Biochemist: The target is a Sel1 repeat protein from Acinetobacter.

Target sequence: MLVHILNRFLGSSNSDRFKADSEASYERSRANDFEQRAAQHLHDSHSSHFEDHETRNAMWYYLRAALRGDQEAQYKMGLSYLNGQLGLDRNYSQAEKWLAQAAHQGHLQAKEELNKAYNNLAFS

Starting minibinder: QSRREREERINWDIAKFLRAEVESGSKSALRLARQMLDEDYDPDGPDPFPPEVKKIIRKALRKARSR

Here is the predicted structure of the unmutated complex.
């Protein structure tokens, strides 16, 4: 309730946020599509070159959405660095940075991942 | 901000991010940068790496080798 009221009163800031959210949502959708194409080509075994391209494109579209401030894309980038996904080698420093940005926006699963990692000192 | 300005900002942010990762010696960033420079982007989708980004990354790869 209150957040909706504040957004109406913040006018131009809301307009910029809605455009960025819309662009990020589109980029996340493109990333997911490329990721699913990569998974199909992995099944076919003869398409490893296409899989590299589509995995790379998925990663860059997730990165674009994350840079626009999309908390789901930030969480996806964080998990991908944490687990070595999307063509990324595991990188705990980058995983922490992305998970912290998502958590700062209230992303609950990103908060849980940070809590687990800090308790195990994985990011130190 | 116009759509063009937002796209330019994102492309600039990507260039800064990838340059920093390449210069720090990140193995995944080096691999992705070399792969991107060796092949054209997906012809059926938008180009996430416009020529100006590729130029910055090419320079970063050259600098990383000289260290």
């Amino acid at each position: 309730m209150l957040v909706h009221i504040l957004n109406r009163f913040l006018g131009s800031s809301n307009s910029d946020r809605f455009k960025a959210d819309s662009e990020a949502s589109y980029e996340r959708s493109r990333a997911n599509d490329f990721e699913q194409r990569a998974a199909q080509h992995l099944h076919d075994s003869h398409s490893s070159h296409f899989e590299d391209h589509e995995t790379r494109n998925a990663m860059w579209y997730y990165l674009r959405a994350a840079l626009r401030g999309d908390q789901e894309a930030q969480y996806k980038m964080g998990l991908s660095y944490l687990n070595g996904q999307l063509g990324l080698d595991r990188n705990y420093s980058q995983a922490e940075k992305w998970l912290a940005q998502a958590a700062h926006q209230g992303h609950l699963q990103a908060k849980e991942e940070l809590n687990k990692a800090y308790n195990n000192l994985a990011f130190s | 901000q116009s759509r063009r300005e937002r796209e330019e900002r994102i492309n600039w942010d990507i260039a800064k991010f990838l340059r920093a990762e390449v210069e720090s010696g990140s193995k995944s960033a080096l691999r992705l940068a070399r792969q991107m420079l060796d092949e054209d982007y997906d012809p059926d989708g938008p180009d996430p790496f416009p020529p100006e980004v590729k130029k910055i990354i090419r320079k970063a790869l050259r600098k990383a080798r000289s260290r």

Structural biologist: All structures here, and the effects of every swap, are computed predictions rather than measurements.

Biochemist: What do E7R and R31L do to the starting binder?

Structural biologist: Together they are predicted to be very harmful. E7, in helix 1, forms salt bridges with target R64 and R68, whereas arginine, probably repelled, finds no steady partner. In helix 2, R31L trades a salt bridge to target D89 and a hydrogen bond to G87's backbone for packing against F50. Either loss could matter, and the start remains the working design.

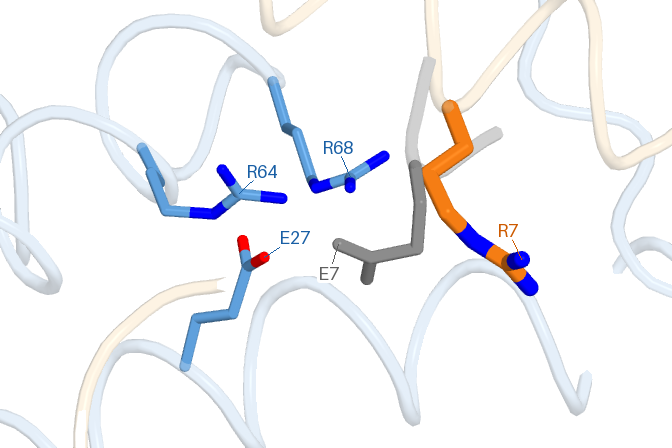
E7R near target E27, R64 and R68, with the old side chain gray, the new one orange and target residues blue. Dashes in these pictures mark polar contacts in a single prediction; the text follows the consensus of the predictions, so the two can differ.

Biochemist: What about P46W, in the binder's loop?

Structural biologist: That design ranks worse. Both residues rest against target Y61, so the larger ring adds no partner, while binder S28 loses contact with target L88. Proline's rigidity may help shape the loop.

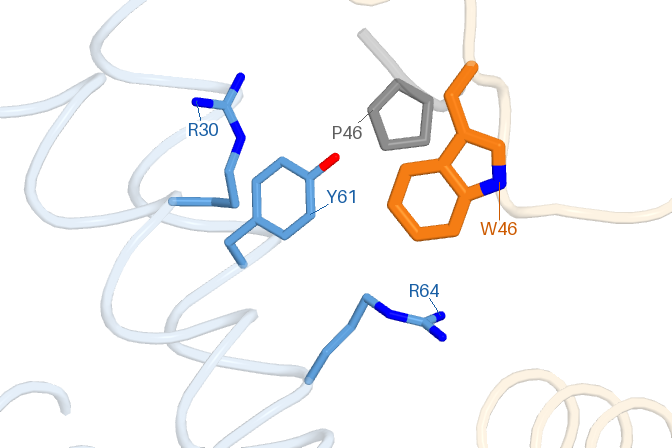
P46W with target R30, Y61 and R64.

Biochemist: And D44E with D47A, in the same loop?

Structural biologist: The pair is predicted to be helpful and enters the working design. Neither aspartate has a steady target contact. The longer E44 reaches target R37 for a salt bridge, lies against F34 and makes a backbone hydrogen bond with R30, while A47 only grazes target W60. Glutamate's reach could explain the gain, but the two effects aren't separated.

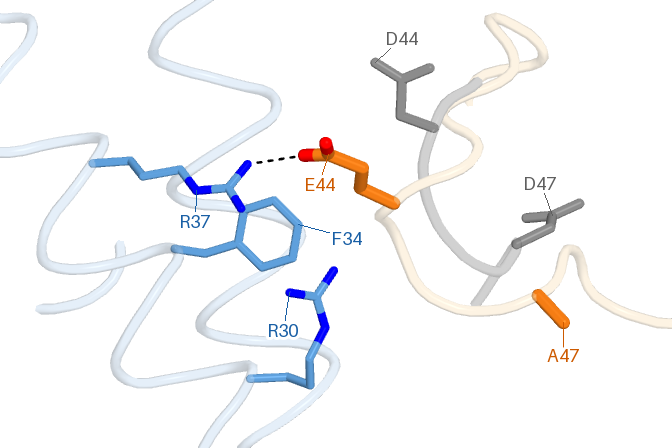
D44E and D47A with target R30, F34 and R37.

Biochemist: How do R6A and E7D fare in helix 1?

Structural biologist: The design ranks far worse. Alanine gives up R6's salt bridge to target E23 and its packing against K19 and E23. The shorter D7 still pairs with target R64 and R68, which suggests, without proving, that losing R6 is the larger cost.

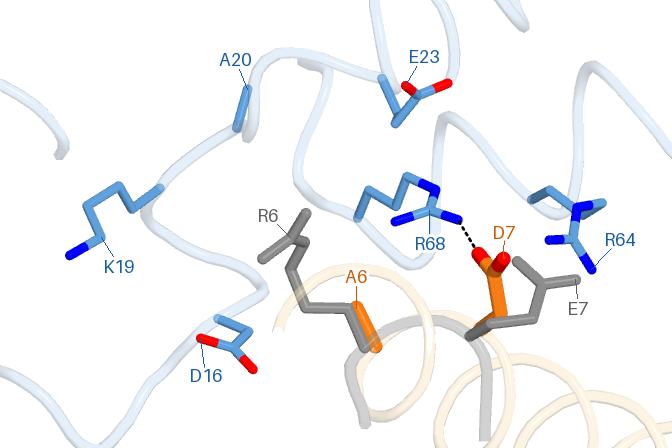
R6A and E7D with target K19, E23, R64 and R68.

Biochemist: What happens with L32F, in helix 2?

Structural biologist: It ranks better and joins D44E and D47A in the working design. Leucine touches only target M59, while phenylalanine also meets F50, R56, W60, G87 and L88. The broad ring seems to fill this largely hydrophobic pocket more completely.

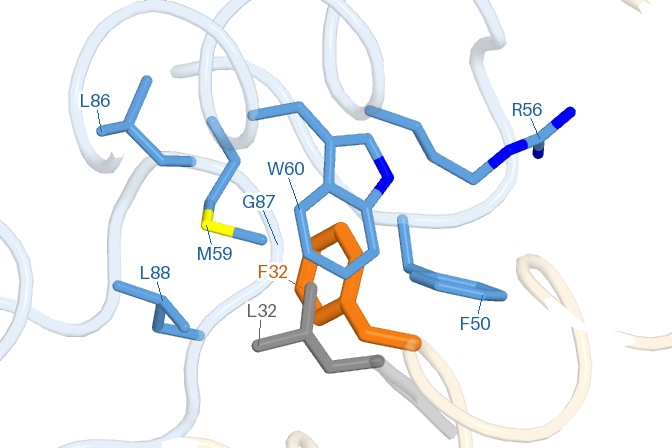
L32F among target F50, R56, M59, W60 and L88.

Biochemist: And I10D with E21Y, both in helix 1?

Structural biologist: These swaps are predicted to be very harmful. Beforehand, I10 lies against target R64, L67 and R68, and binder E21 hydrogen-bonds to target Q94. Afterwards the binder can't be placed reliably, so the new contacts are unknown. Burying a charge beside L67 could be costly, but tyrosine may contribute too.

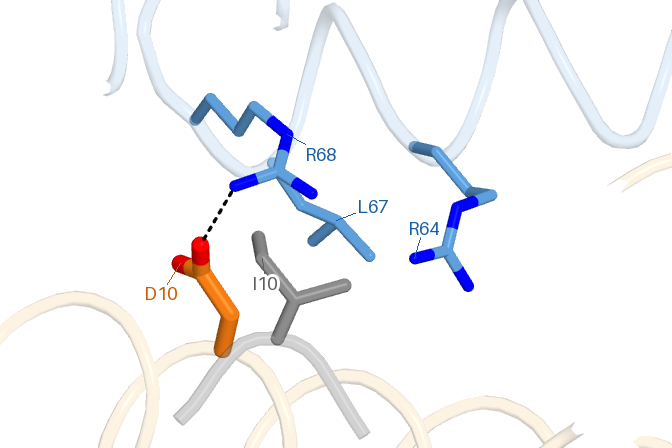
I10D with target R64, L67 and R68.

Biochemist: What does F32Q do?

Structural biologist: It ranks worse. Of the ring's target partners, glutamine keeps only M59, much like leucine. Both comparisons suggest that this pocket prefers a large aromatic side chain, and F32 stays.

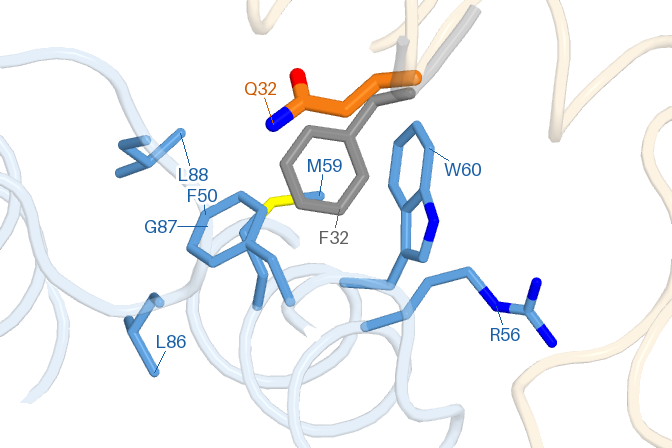
F32Q among target F50, R56, M59, W60 and L88.

Biochemist: How about I10V and F17H, along helix 1?

Structural biologist: They are predicted to be harmless, but bring no gain and aren't kept. The smaller valine stays against target R64 and R68 but loses L67. Histidine retains F17's packing with target L63, Y81 and W98, loses Q94 and adds a hydrogen bond to Y81.

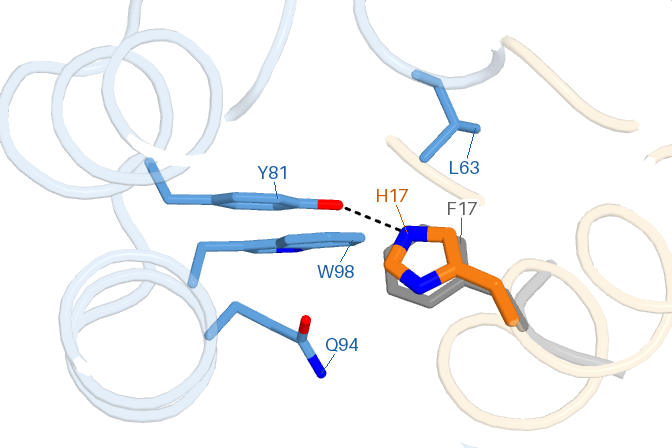
F17H with target L63, Y81, Q94 and W98.

Biochemist: What comes of R6F with Q35R?

Structural biologist: This design ranks far worse. Phenylalanine lies against target E27 and R68 and cannot replace R6's salt bridge to E23. In helix 2, Q35R exchanges a hydrogen bond to target W60 for a salt bridge to D52. Binder F32 also loses target G87 and L88. Removing R6 again accompanies a large drop, though again alongside another swap.

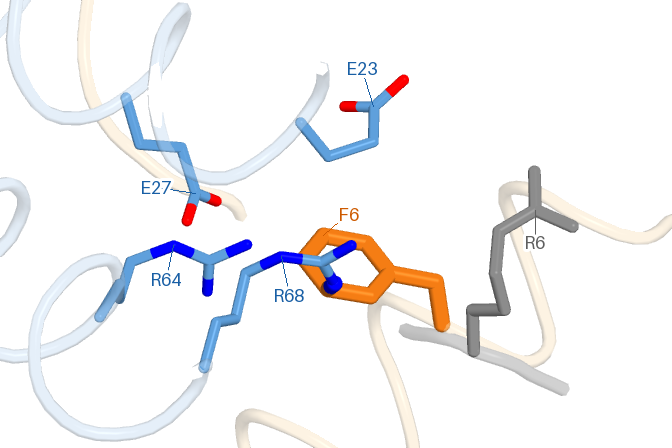
R6F near target E23, E27, R64 and R68, with the old binder laid onto the new pose.

Biochemist: And F17H paired with E21L?

Structural biologist: The ranking hardly moves. H17 again hydrogen-bonds to target Y81. Leucine cannot make E21's hydrogen bond to target Q94, but it sits against Y81 and Q94, so that bond looks dispensable here.

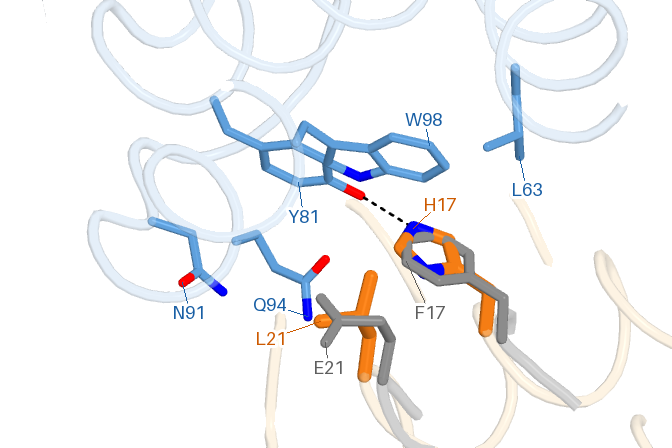
F17H and E21L with target L63, Y81, Q94 and W98.

Biochemist: What about D13A, in helix 1?

Structural biologist: It is predicted to be harmless. Alanine touches target L67 just as aspartate does, so this contact apparently has no need for a charge.

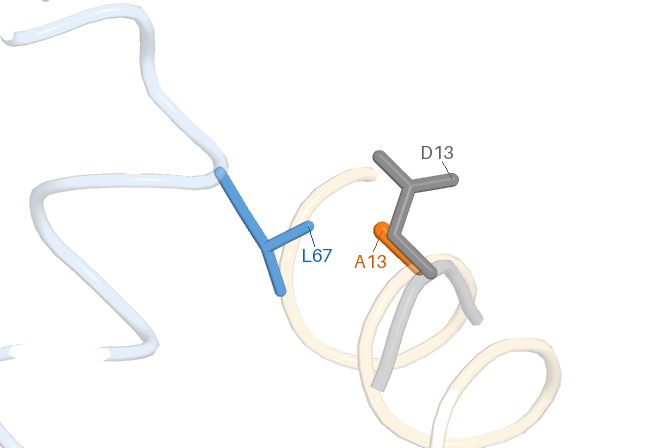
D13A beside target L67.

Biochemist: How does I10V do with Y41F?

Structural biologist: It ranks level with the working design. V10 again keeps target R64 and R68 without reaching L67. At binder loop position 41, neither ring makes a lasting target contact, which may be why the hydroxyl isn't missed.

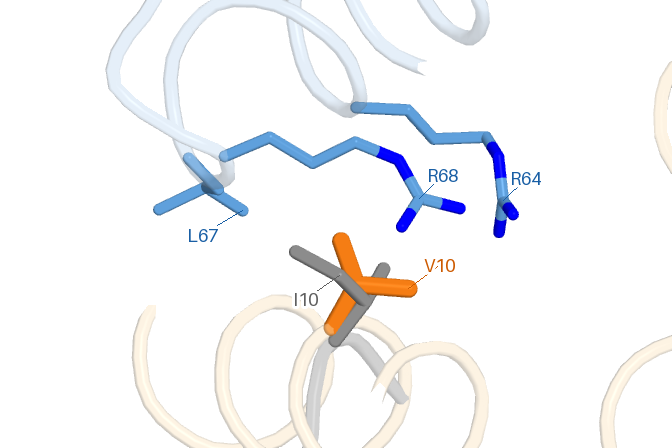
I10V with target R64, L67 and R68.

Biochemist: And F17H alone?

Structural biologist: The swap is predicted to be harmless. Histidine's flat ring preserves most of phenylalanine's packing and hydrogen-bonds to target Y81, while binder E21 shifts its hydrogen bond from target Q94 to Y81. An extra hydrogen bond needn't help, perhaps because polar groups must shed water to form it.

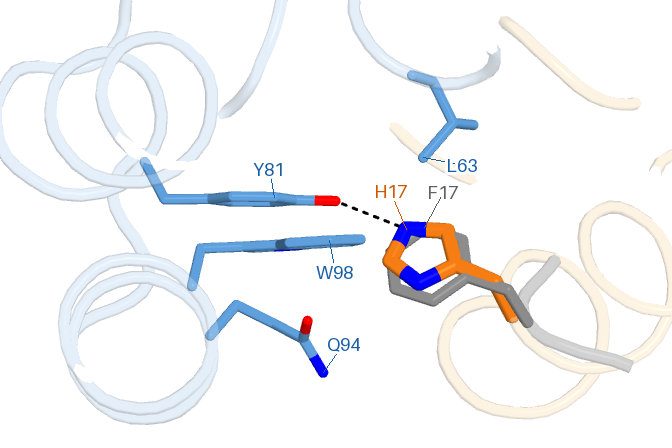
F17H beside target L63, Y81, Q94 and W98.

Biochemist: What do Q1M and Y41F change?

Structural biologist: The design ranks about the same. At the binder's N-terminus, methionine loses glutamine's packing against target D16 but keeps the backbone hydrogen bond to it. Position 41 still has no steady partner on the target.

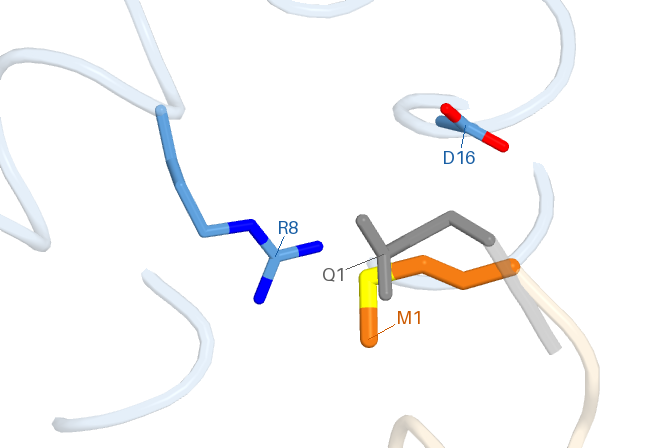
Q1M with target R8 and D16.

Biochemist: What about I10V by itself?

Structural biologist: It is predicted to be harmless. Valine loses target L67 but still lies against R64 and R68, and binder N11 gains a hydrogen bond to R64. A smaller branched hydrophobic residue seems sufficient.

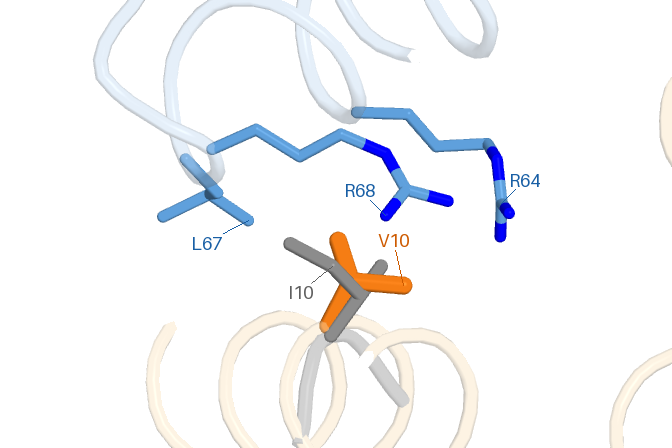
I10V beside target R64, L67 and R68.

Biochemist: And M36T, in helix 2?

Structural biologist: Its rank is essentially unchanged. Threonine, like methionine, rests against target W60, although binder F49 loses its contact with that ring. Position 36 apparently tolerates a shorter, more polar residue.

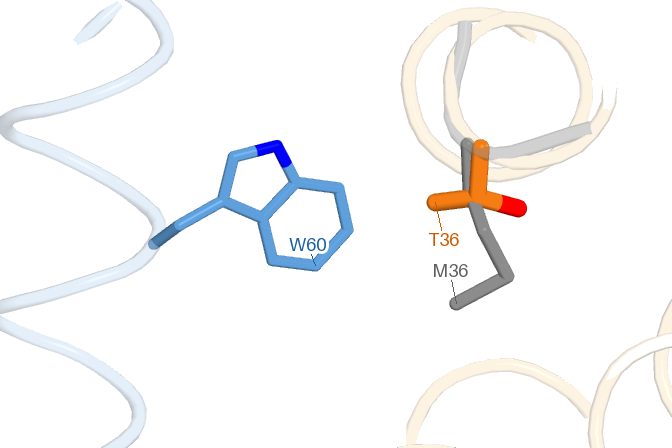
M36T beside target W60.

Biochemist: What does E44K do in the loop?

Structural biologist: The charge reversal is predicted to be harmless. Lysine loses the salt bridge to target R37 and the packing against F34, keeping only the backbone hydrogen bond with R30. That weakens the idea that glutamate's side-chain contacts explain the earlier gain. Backbone contacts or the removal of either aspartate may matter more.

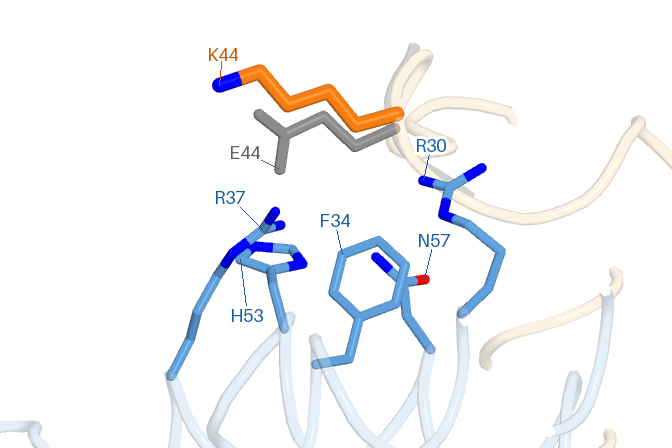
E44K with target R30, F34 and R37.

Biochemist: Which design is best overall?

Structural biologist: The working design carrying L32F, D44E and D47A, with none of the neutral swaps. It ranks far better than the start, and its interface is predicted with confidence.

Final sequence: QSRREREERINWDIAKFLRAEVESGSKSALRFARQMLDEDYDPEGPAPFPPEVKKIIRKALRKARSR

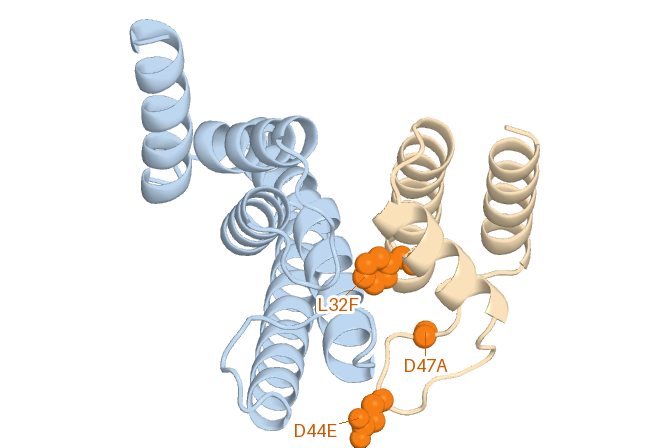
The whole final complex, with the target pale blue, the binder pale orange and side chains that differ from the start as orange spheres.

Biochemist: So what does this target want from a binder?

Structural biologist: The clearest preference in the predictions is a large aromatic residue at binder position 32, where phenylalanine outranks leucine and glutamine in the pocket around target F50, M59, W60 and L88.

They also favor complementary charges: binder R6 facing target E23, an acidic residue at 7 facing target R64 and R68, and possibly R31 near target G87 and D89. That evidence comes from paired swaps, so each share is uncertain. Helix 1 does well with isoleucine or valine at 10, and phenylalanine or histidine at 17 against target L63, Y81 and W98. In the loop, the predictions favor proline at 46, and glutamate or lysine at 44 together with alanine at 47.

Binder positions 1, 13, 21, 36 and 41 each tolerate at least one substitution. The changes to avoid are shrinking F32, placing tryptophan at 46, and the pairs that remove R6, reverse the charge at 7 or put aspartate at 10.